The surface this minibinder covers, on an MPN domain-containing protein from Clostridia, is mostly helical. A hydrophobic patch of leucine, isoleucine, valine, alanine and proline sits beside a lysine and an arginine, with loops at its edges. The 77-residue binder lays its second and third helices across it.

Target sequence: MEQEKNNKDFDSMKYLKSGERVSIVQIQMKRTGKSLCGVGPLNSPAAVKDMVQPIFDMSDREVFAVLSLDAKLLPVAFEVVAVGGIDRCIVDVPNIFKHAILSNASHVLCIHNHPSGDPTPSTEDLQITKRIKLAGDLLGISLIDHIVIGADTYYSFKERGGLKFQDQESEAA

Starting binder: DEEEEFERLYEKALERVARLSRRPGESEEEAKRRVRRYIEEYVKAGGGSLSKSSVREALLLLFLAVEVLYARRRFSS

Modelled complex:
Amino acid sequence: MEQEKNNKDFDSMKYLKSGERVSIVQIQMKRTGKSLCGVGPLNSPAAVKDMVQPIFDMSDREVFAVLSLDAKLLPVAFEVVAVGGIDRCIVDVPNIFKHAILSNASHVLCIHNHPSGDPTPSTEDLQITKRIKLAGDLLGISLIDHIVIGADTYYSFKERGGLKFQDQESEAA
Amino acid sequence: DEEEEFERLYEKALERVARLSRRPGESEEEAKRRVRRYIEEYVKAGGGSLSKSSVREALLLLFLAVEVLYARRRFSS
Repeated sequence: MEQEKNNKDFDSMKYLKSGERVSIVQIQMKRTGKSLCGVGPLNSPAAVKDMVQPIFDMSDREVFAVLSLDAKLLPVAFEVVAVGGIDRCIVDVPNIFKHAILSNASHVLCIHNHPSGDPTPSTEDLQITKRIKLAGDLLGISLIDHIVIGADTYYSFKERGGLKFQDQESEAA
Repeated sequence: DEEEEFERLYEKALERVARLSRRPGESEEEAKRRVRRYIEEYVKAGGGSLSKSSVREALLLLFLAVEVLYARRRFSS
């Protein structure tokens, strides 16, 4: 029964016609040759802002980046995952976690800037943050913060309680 | 036909994630309800309606979760 079921799955496969090809591929992470330089302990949203600020100082557009961290909260990789407005479908949540998975991360920290200088999150920022939080909880790759960078200030979702998702613990009590 | 196929794949993927992510003391049915709630809230946060792109994105997340959780169970130490 199991073997018959497996054979049926193969019978449903589409075959290559004569002369058609399937590419042999290998997925790799490629280092850019650029790096972030530590400026002190990464124990606060302000410290993270100071470390990444040079990346965002070079952009006149919104830039969305992910800092991947291991189980001991040590940074393992930083990647710009989108340039332009968050609401334009350039930032998609599965792609954020694809980079974290390839980095073998246990946690992610999301950062983006507002070129206006005002770090107050938009409705779209609130929505994407909730989606990243929920997806991370599902995948077991927790979102530890989302930081919006303004001119000389920032907004941290963690500091404002915006990373909480209640799975009905209050009812169980 | 195509919507029936997607629904079947969605339910199958959801059941696998529920099994692989089951918490101590949680039944498989409790895990399934939790995973379903996470996916539903995820879709709602993306616009509040079930569009084809929202359903496909949710299915992609479920497949990614299977891969991550399965790998962690086999290579965790």

All structures and binding changes here are computed, not measured, and come from how a model rates each variant's interface. Each round is compared with the working design, the best so far. Substitutions are always in the binder.

## Round 1: Val35Ile/Leu61Arg

Val35, in helix 2, rests against the target's Leu138, and Leu61, in helix 3, against its Ala135. Predicted binding is much weaker with these substitutions, and the starting sequence remains the working design.

The model cannot place the variant with confidence. Arginine would put a charge on a hydrophobic patch, which is probably costly, though the larger isoleucine may also contribute.

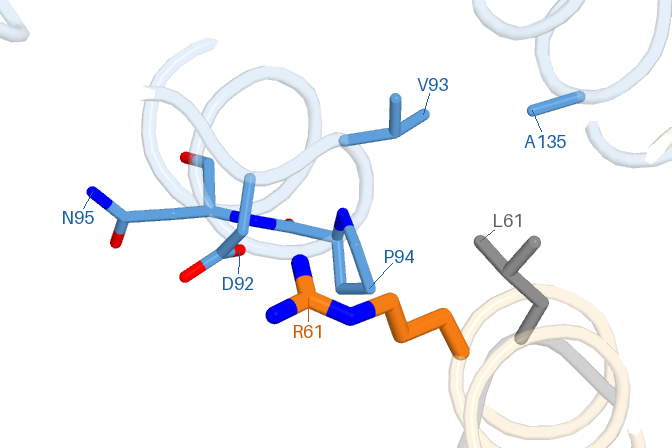
Leu61Arg laid onto the earlier pose near the target's Pro94 and Ala135, with the old side chain gray, the new one orange and target residues blue. Throughout, dashed lines are the polar contacts of just the one model drawn; the text follows the consensus of the predictions, so the two can differ.

## Round 2: Ile39Val/Gly46Tyr

Both positions are in helix 2, where Ile39 contacts the target's Leu138 and Gly46 just grazes its Arg131. The pair is predicted to be severely damaging and is dropped.

Again no reliable pose emerges. Valine trims a hydrophobic contact, while tyrosine adds a large ring where there may be little room.

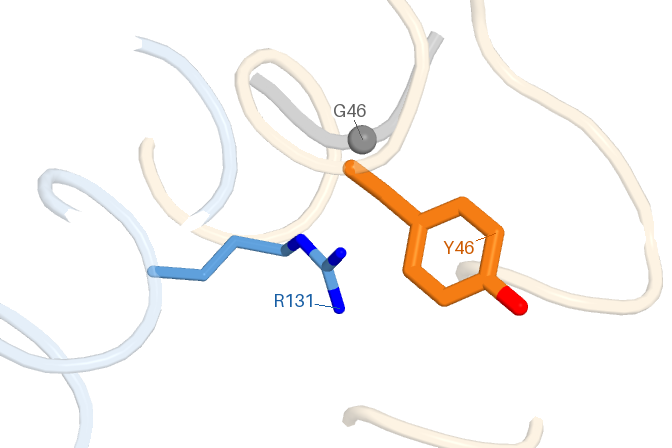
Gly46Tyr beside the target's Arg131.

## Round 3: Glu40Arg/Leu69Glu

Glu40, in helix 2, has no consistent contact with the target, and Leu69, in helix 3, only brushes the target's Leu138 and Leu139. Predicted binding is greatly improved, and this variant becomes the working design.

Neither new side chain holds a steady contact, but the binder shifts. Its Tyr38 now hydrogen-bonds to the backbone of the target's Leu134, while its Ser54 and the backbone of its Val43 hydrogen-bond to the target's Arg131. Binder residues Val35, Tyr38 and Glu41 lose their packing against Leu138, Asp137 and Leu134, respectively. The gain probably comes from this new seating, although the contacts do not reveal how the substitutions bring it about.

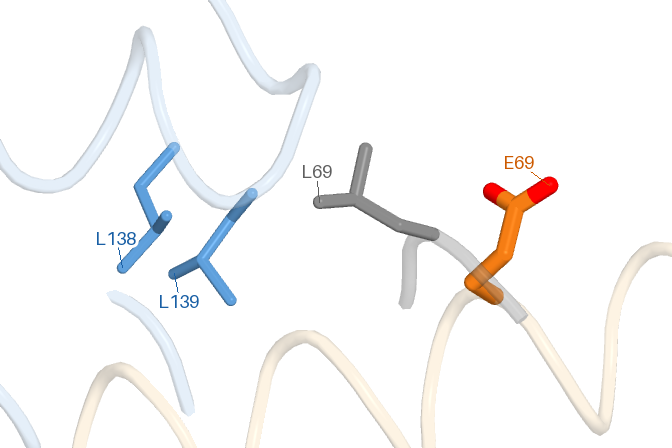
Leu69Glu near the target's Leu138 and Leu139.

## Round 4: Leu60Phe/Tyr70Glu

In helix 3, Leu60 lies against the target's Pro94, while Tyr70 makes no lasting target contact. The combination is predicted to be advantageous and is carried forward into the working design.

The pose adjusts, with Phe60 still on Pro94 and Glu70 still without a steady partner. Aromatic rings often stack well on proline, which could explain the gain, but the effect cannot be separated from that of Tyr70Glu.

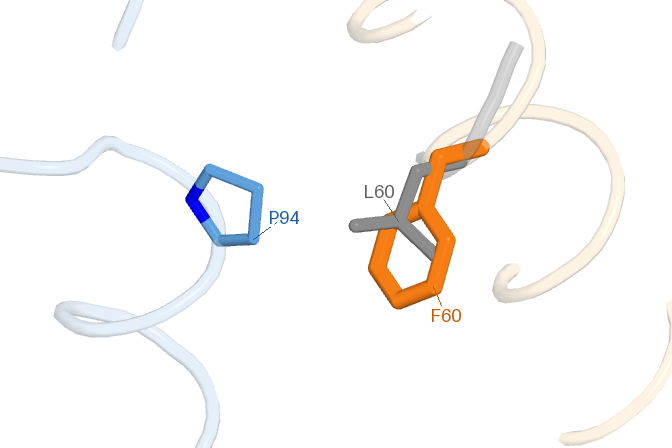
Leu60Phe against the target's Pro94.

## Round 5: Ala45Ile/Glu57Ala

Ala45, in helix 2, packs against the target's Lys130. Glu57, in helix 3, forms a salt bridge with the target's Arg131 and touches Pro94, though it also lies near the like-charged Asp92. Together the substitutions are predicted to be very harmful, so the working design stands.

The model finds no convincing pose. Losing the salt bridge may outweigh any relief from repulsion, and isoleucine may be too bulky beside Lys130.

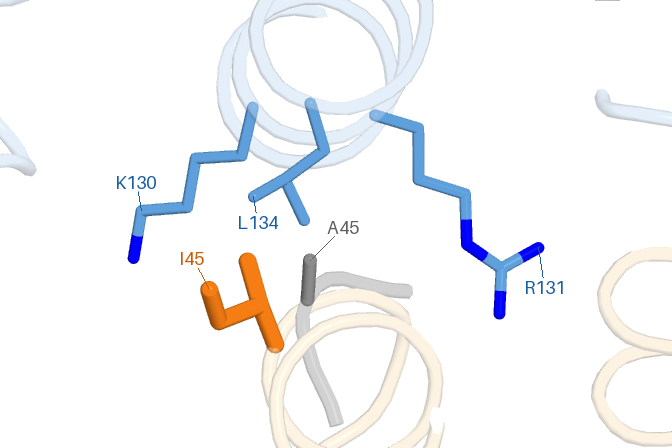
Ala45Ile laid onto the earlier pose, near the target's Lys130, Arg131 and Leu134.

## Round 6: Gly46Ala/Glu69Leu

Gly46 lightly touches the target's Gln127 and Arg131, and Glu69, here returned to leucine, has no steady contact. Predicted binding is sharply reduced, and neither substitution is kept.

Ala46 presses on Arg131, and Leu69 skims the target's Leu138, Leu139 and Gly140. The binder regains some of its starting contacts but loses the hydrogen bonds from Tyr38 to Leu134 and from the backbones of its Tyr42 and Val43 to Arg131. Even a methyl group may crowd that arginine, or Leu69 may favor the earlier seating.

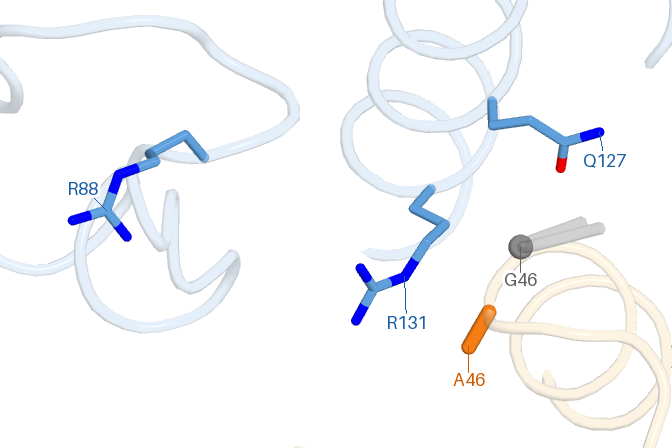
Gly46Ala with the target's Arg88, Gln127 and Arg131.

## Round 7: Ser54Asn/Phe63Gln

Ser54 hydrogen-bonds to the target's Arg131, whereas Phe63, also in helix 3, has no regular target partner. This variant's predicted binding is far weaker, and it is set aside.

Neither Asn54 nor Gln63 engages the target steadily. The binder moves, losing the same hydrogen bonds as in round 6. Serine's short hydroxyl may fit Arg131 in a way the longer amide cannot, and removing Phe63 could also disturb the binder's own packing.

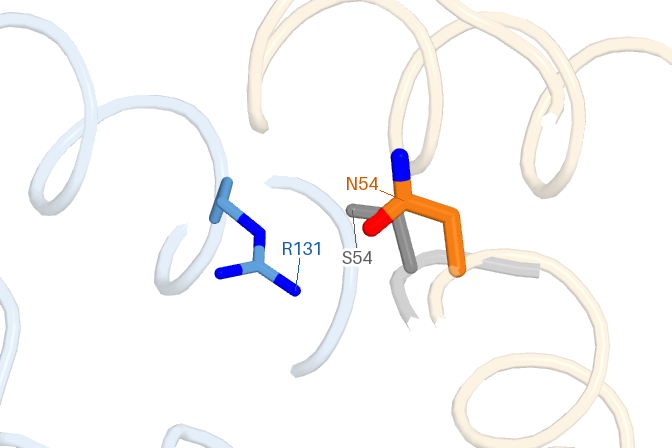
Ser54Asn next to the target's Arg131.

## Round 8: Val68Ala/Glu69Leu

Val68, in helix 3, sits on the target's Ile101, and its neighbor Glu69 has no steady contact. The substitutions are predicted to be highly damaging, leaving the working design as it is.

Ala68 still reaches Ile101, and Leu69 brushes Leu138 and Leu139. As in round 6, the binder's Val35 returns to Leu138 and the hydrogen bonds from Tyr38, Tyr42 and Val43 disappear. That repetition suggests leucine at 69 encourages the starting arrangement, though the smaller side chain at 68 may add to the loss.

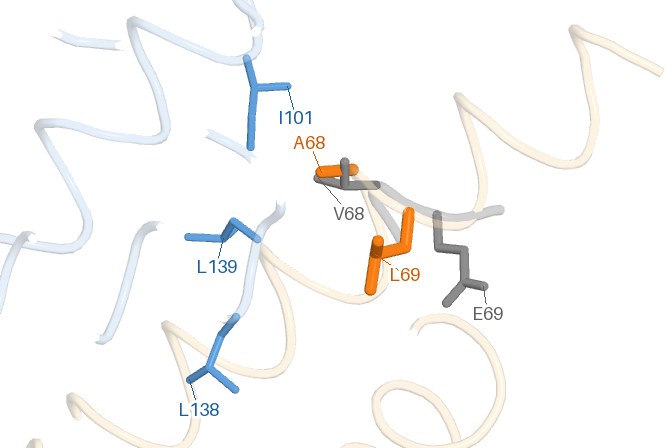
Val68Ala and Glu69Leu with the target's Ile101, Leu138 and Leu139.

## Round 9: Tyr38Ile/Arg74Ala

Tyr38, in helix 2, lies on the target's Leu134 and Leu138 and hydrogen-bonds to the Leu134 backbone. Arg74 makes no consistent target contact. Predicted binding drops steeply, and the pair is discarded.

Ile38 keeps only the Leu134 packing, and Ala74 gains nothing. The binder shifts and loses its Ser54 and backbone hydrogen bonds to Arg131, although Tyr42 forms a different one. Isoleucine has neither tyrosine's reach nor its hydroxyl, making it the likelier cause.

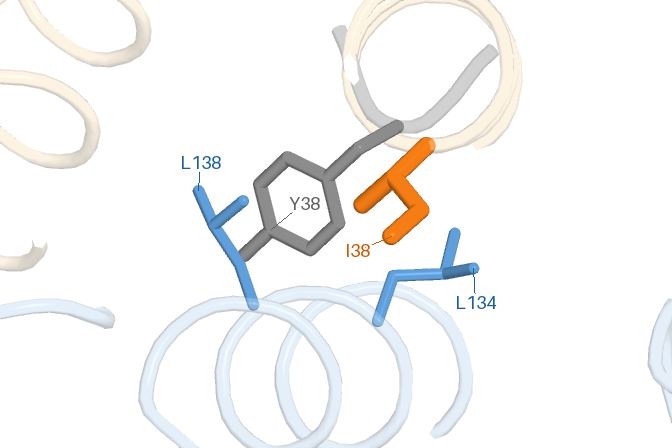
Tyr38Ile with the target's Leu134 and Leu138, the old binder laid onto the new pose.

## Round 10: Tyr38Ile/Gly46Ala

This round combines substitutions at Tyr38, which spans the target's Leu134 and Leu138, and Gly46, which grazes Gln127 and Arg131. The result is predicted to be strongly harmful and is not carried forward.

Ile38 again touches only Leu134, and Ala46 leans on Arg131. The binder's Glu41 gains a salt bridge with the target's Lys130, but this apparently cannot offset losing the hydrogen bonds from Tyr42, Val43 and Ser54 to Arg131.

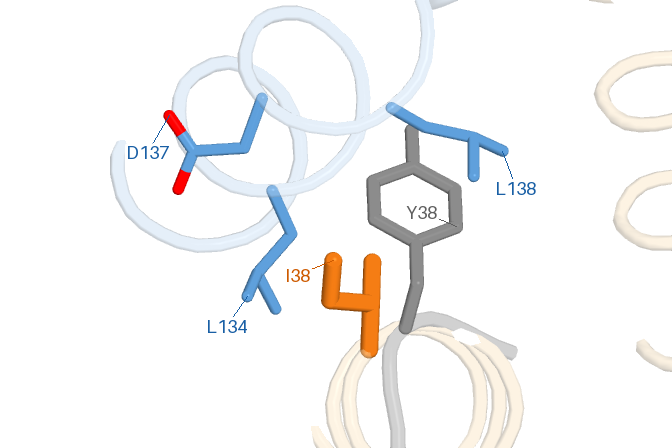
Tyr38Ile with the target's Leu134, Asp137 and Leu138, the old binder laid onto the new pose.

## Round 11: Gly46Ala/Arg72Ala

Gly46 sits at the edge of the target's Gln127 and Arg131. Arg72, late in helix 3, hydrogen-bonds to the backbone of the target's Leu139 and Gly140. With alanine at both, predicted binding is greatly reduced, and the working design is retained.

No dependable pose is found. Arginine is well suited to the exposed carbonyls where a helix ends, and alanine cannot replace those bonds. Crowding at position 46 may compound the loss.

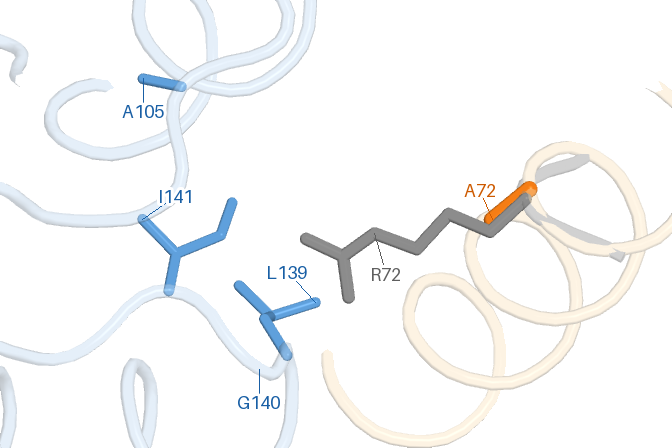
Arg72Ala laid onto the earlier pose, near the target's Ala105, Leu139, Gly140 and Ile141.

## Round 12: Gly46Tyr/Arg72Ile

The same positions change again: Gly46 beside the target's Arg131, and Arg72 at the backbone of Leu139 and Gly140. This pairing is predicted to be severely damaging and is rejected.

The binder's placement is again uncertain. Isoleucine's side chain offers no hydrogen-bond donor, and tyrosine probably needs more space than position 46 allows.

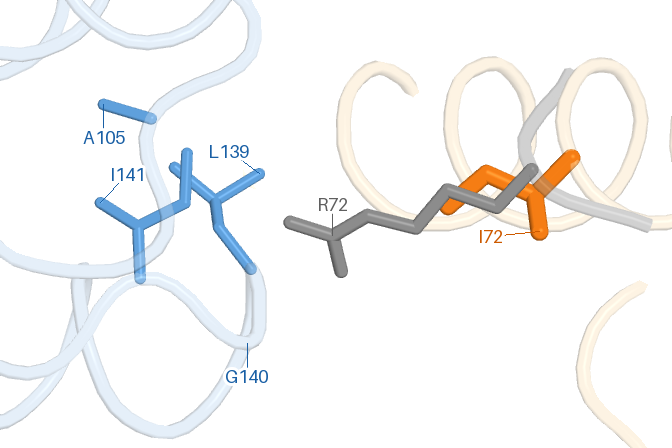
Arg72Ile laid onto the earlier pose, with the target's Ala105, Leu139, Gly140 and Ile141.

## Round 13: Ala45Phe/Arg72Glu

Ala45 touches the target's Lys130, while Arg72 bonds to the backbone of its Leu139 and Gly140. Predicted binding is much weaker, so both original residues stay.

Phe45 reaches Lys130 and Leu134, but Glu72 has no steady contact, as expected of an acid facing carbonyl oxygens. The binder's Val68 leaves Ile101, and its Val43 loses the bond to Arg131. The ring may wedge the partners apart just as the hold at 72 is released.

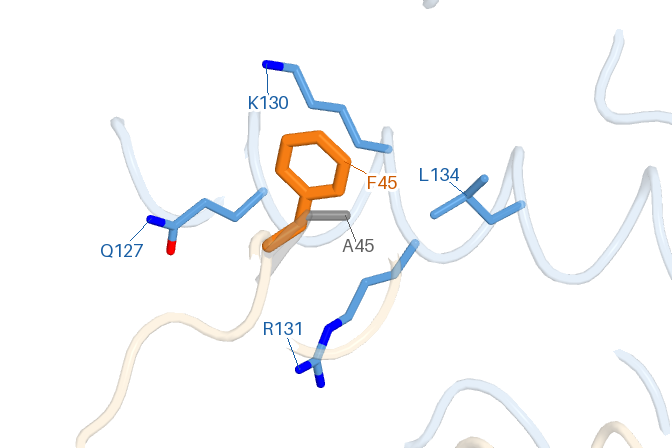
Ala45Phe with the target's Gln127, Lys130, Arg131 and Leu134, the old binder laid onto the new pose.

## Round 14: Ala45Leu/Leu61Phe

Ala45 meets the target's Lys130, and Leu61 now nestles against its Pro94 and Ala135. Enlarging both is predicted to be very harmful, and the variant is dropped.

Leu45 stays on Lys130, while Phe61 extends its contacts to the target's Val93, Phe97 and Leu139. However, the binder's Val68 comes off Ile101, and Arg72 loses its bond to Gly140. The added bulk at either position may prop up helix 3, trading local packing for contacts farther along.

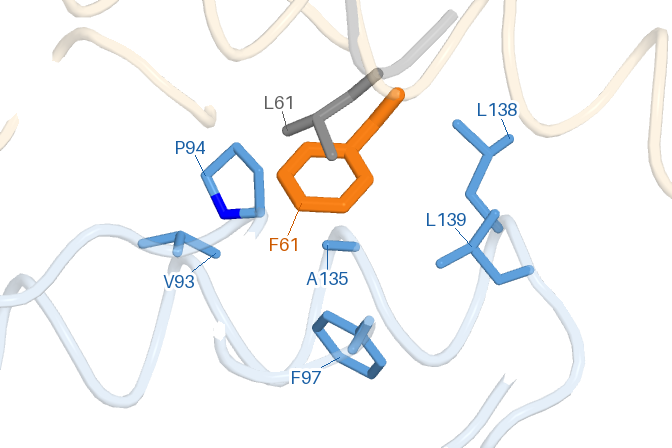
Leu61Phe among the target's Val93, Pro94, Phe97, Ala135, Leu138 and Leu139.

## Round 15: Leu61Pro/Leu64Gln

Leu61 contacts the target's Pro94 and Ala135, and Leu64, a helical turn away, contacts Ile101 and Leu139. Predicted binding is reduced, and the working design is unchanged.

Pro61 keeps the same partners, but Gln64 touches Pro94 instead of Ile101 and Leu139. The binder's Arg23 gains a hydrogen bond to the backbone of the target's Asp137, while those from Tyr38, Val43 and Ser54 are lost. Proline probably strains the helix, and polar glutamine is a poor match for the hydrophobic patch.

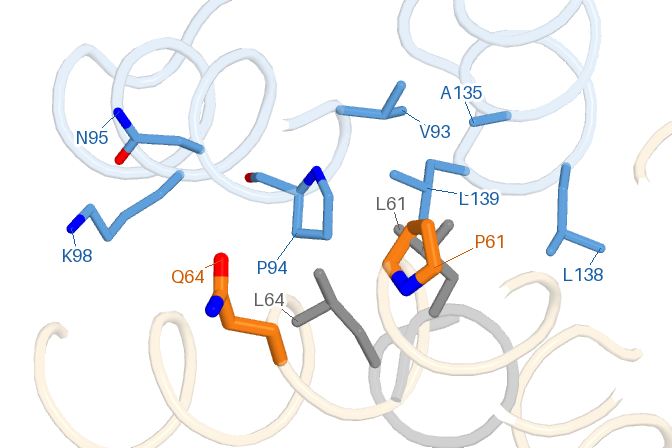
Leu61Pro and Leu64Gln near the target's Pro94, Ala135, Leu138 and Leu139.

## What the target wants

The best design overall comes from round 4 and carries Glu40Arg/Leu60Phe/Leu69Glu/Tyr70Glu. Its interface is modelled with confidence, and its predicted binding is far stronger than the starting design's.

Final binder: DEEEEFERLYEKALERVARLSRRPGESEEEAKRRVRRYIREYVKAGGGSLSKSSVREALFLLFLAVEVEEARRRFSS

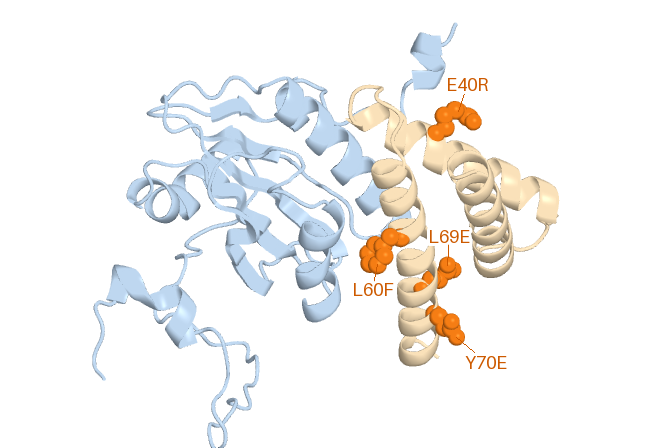
The final complex, with the target pale blue, the binder pale orange and side chains that differ from the start shown as orange spheres.

Because every substitution came with a partner, lessons about single positions are inferences. The predictions favor a binder that surrounds the target's Arg131, using a salt bridge from Glu57, the hydroxyl of Ser54 and the backbones of Tyr42 and Val43. Nearby, they favor small residues, alanine at 45 and glycine at 46.

On the hydrophobic patch, they favor a close fit from helix 3: Phe60 on the target's Pro94, Leu61 on Pro94 and Ala135, Leu62 and Ala65 on Leu138, Leu64 on Ile101 and Leu139, and Val68 on Ile101. At the edges, the preferred side chains can hydrogen-bond to the target's backbone, with Tyr38 reaching Leu134 and Arg72 reaching Leu139 and Gly140. Glutamate is favored over leucine at 69, despite making no steady contact.

The predictions argue against added bulk at 45 or 46, a charge, proline or aromatic ring at 61, a polar residue at 64, and removing the hydrogen-bonding groups at 38 and 72. Here, extra packing tends not to pay when it costs the hydrogen bonds that seat the binder.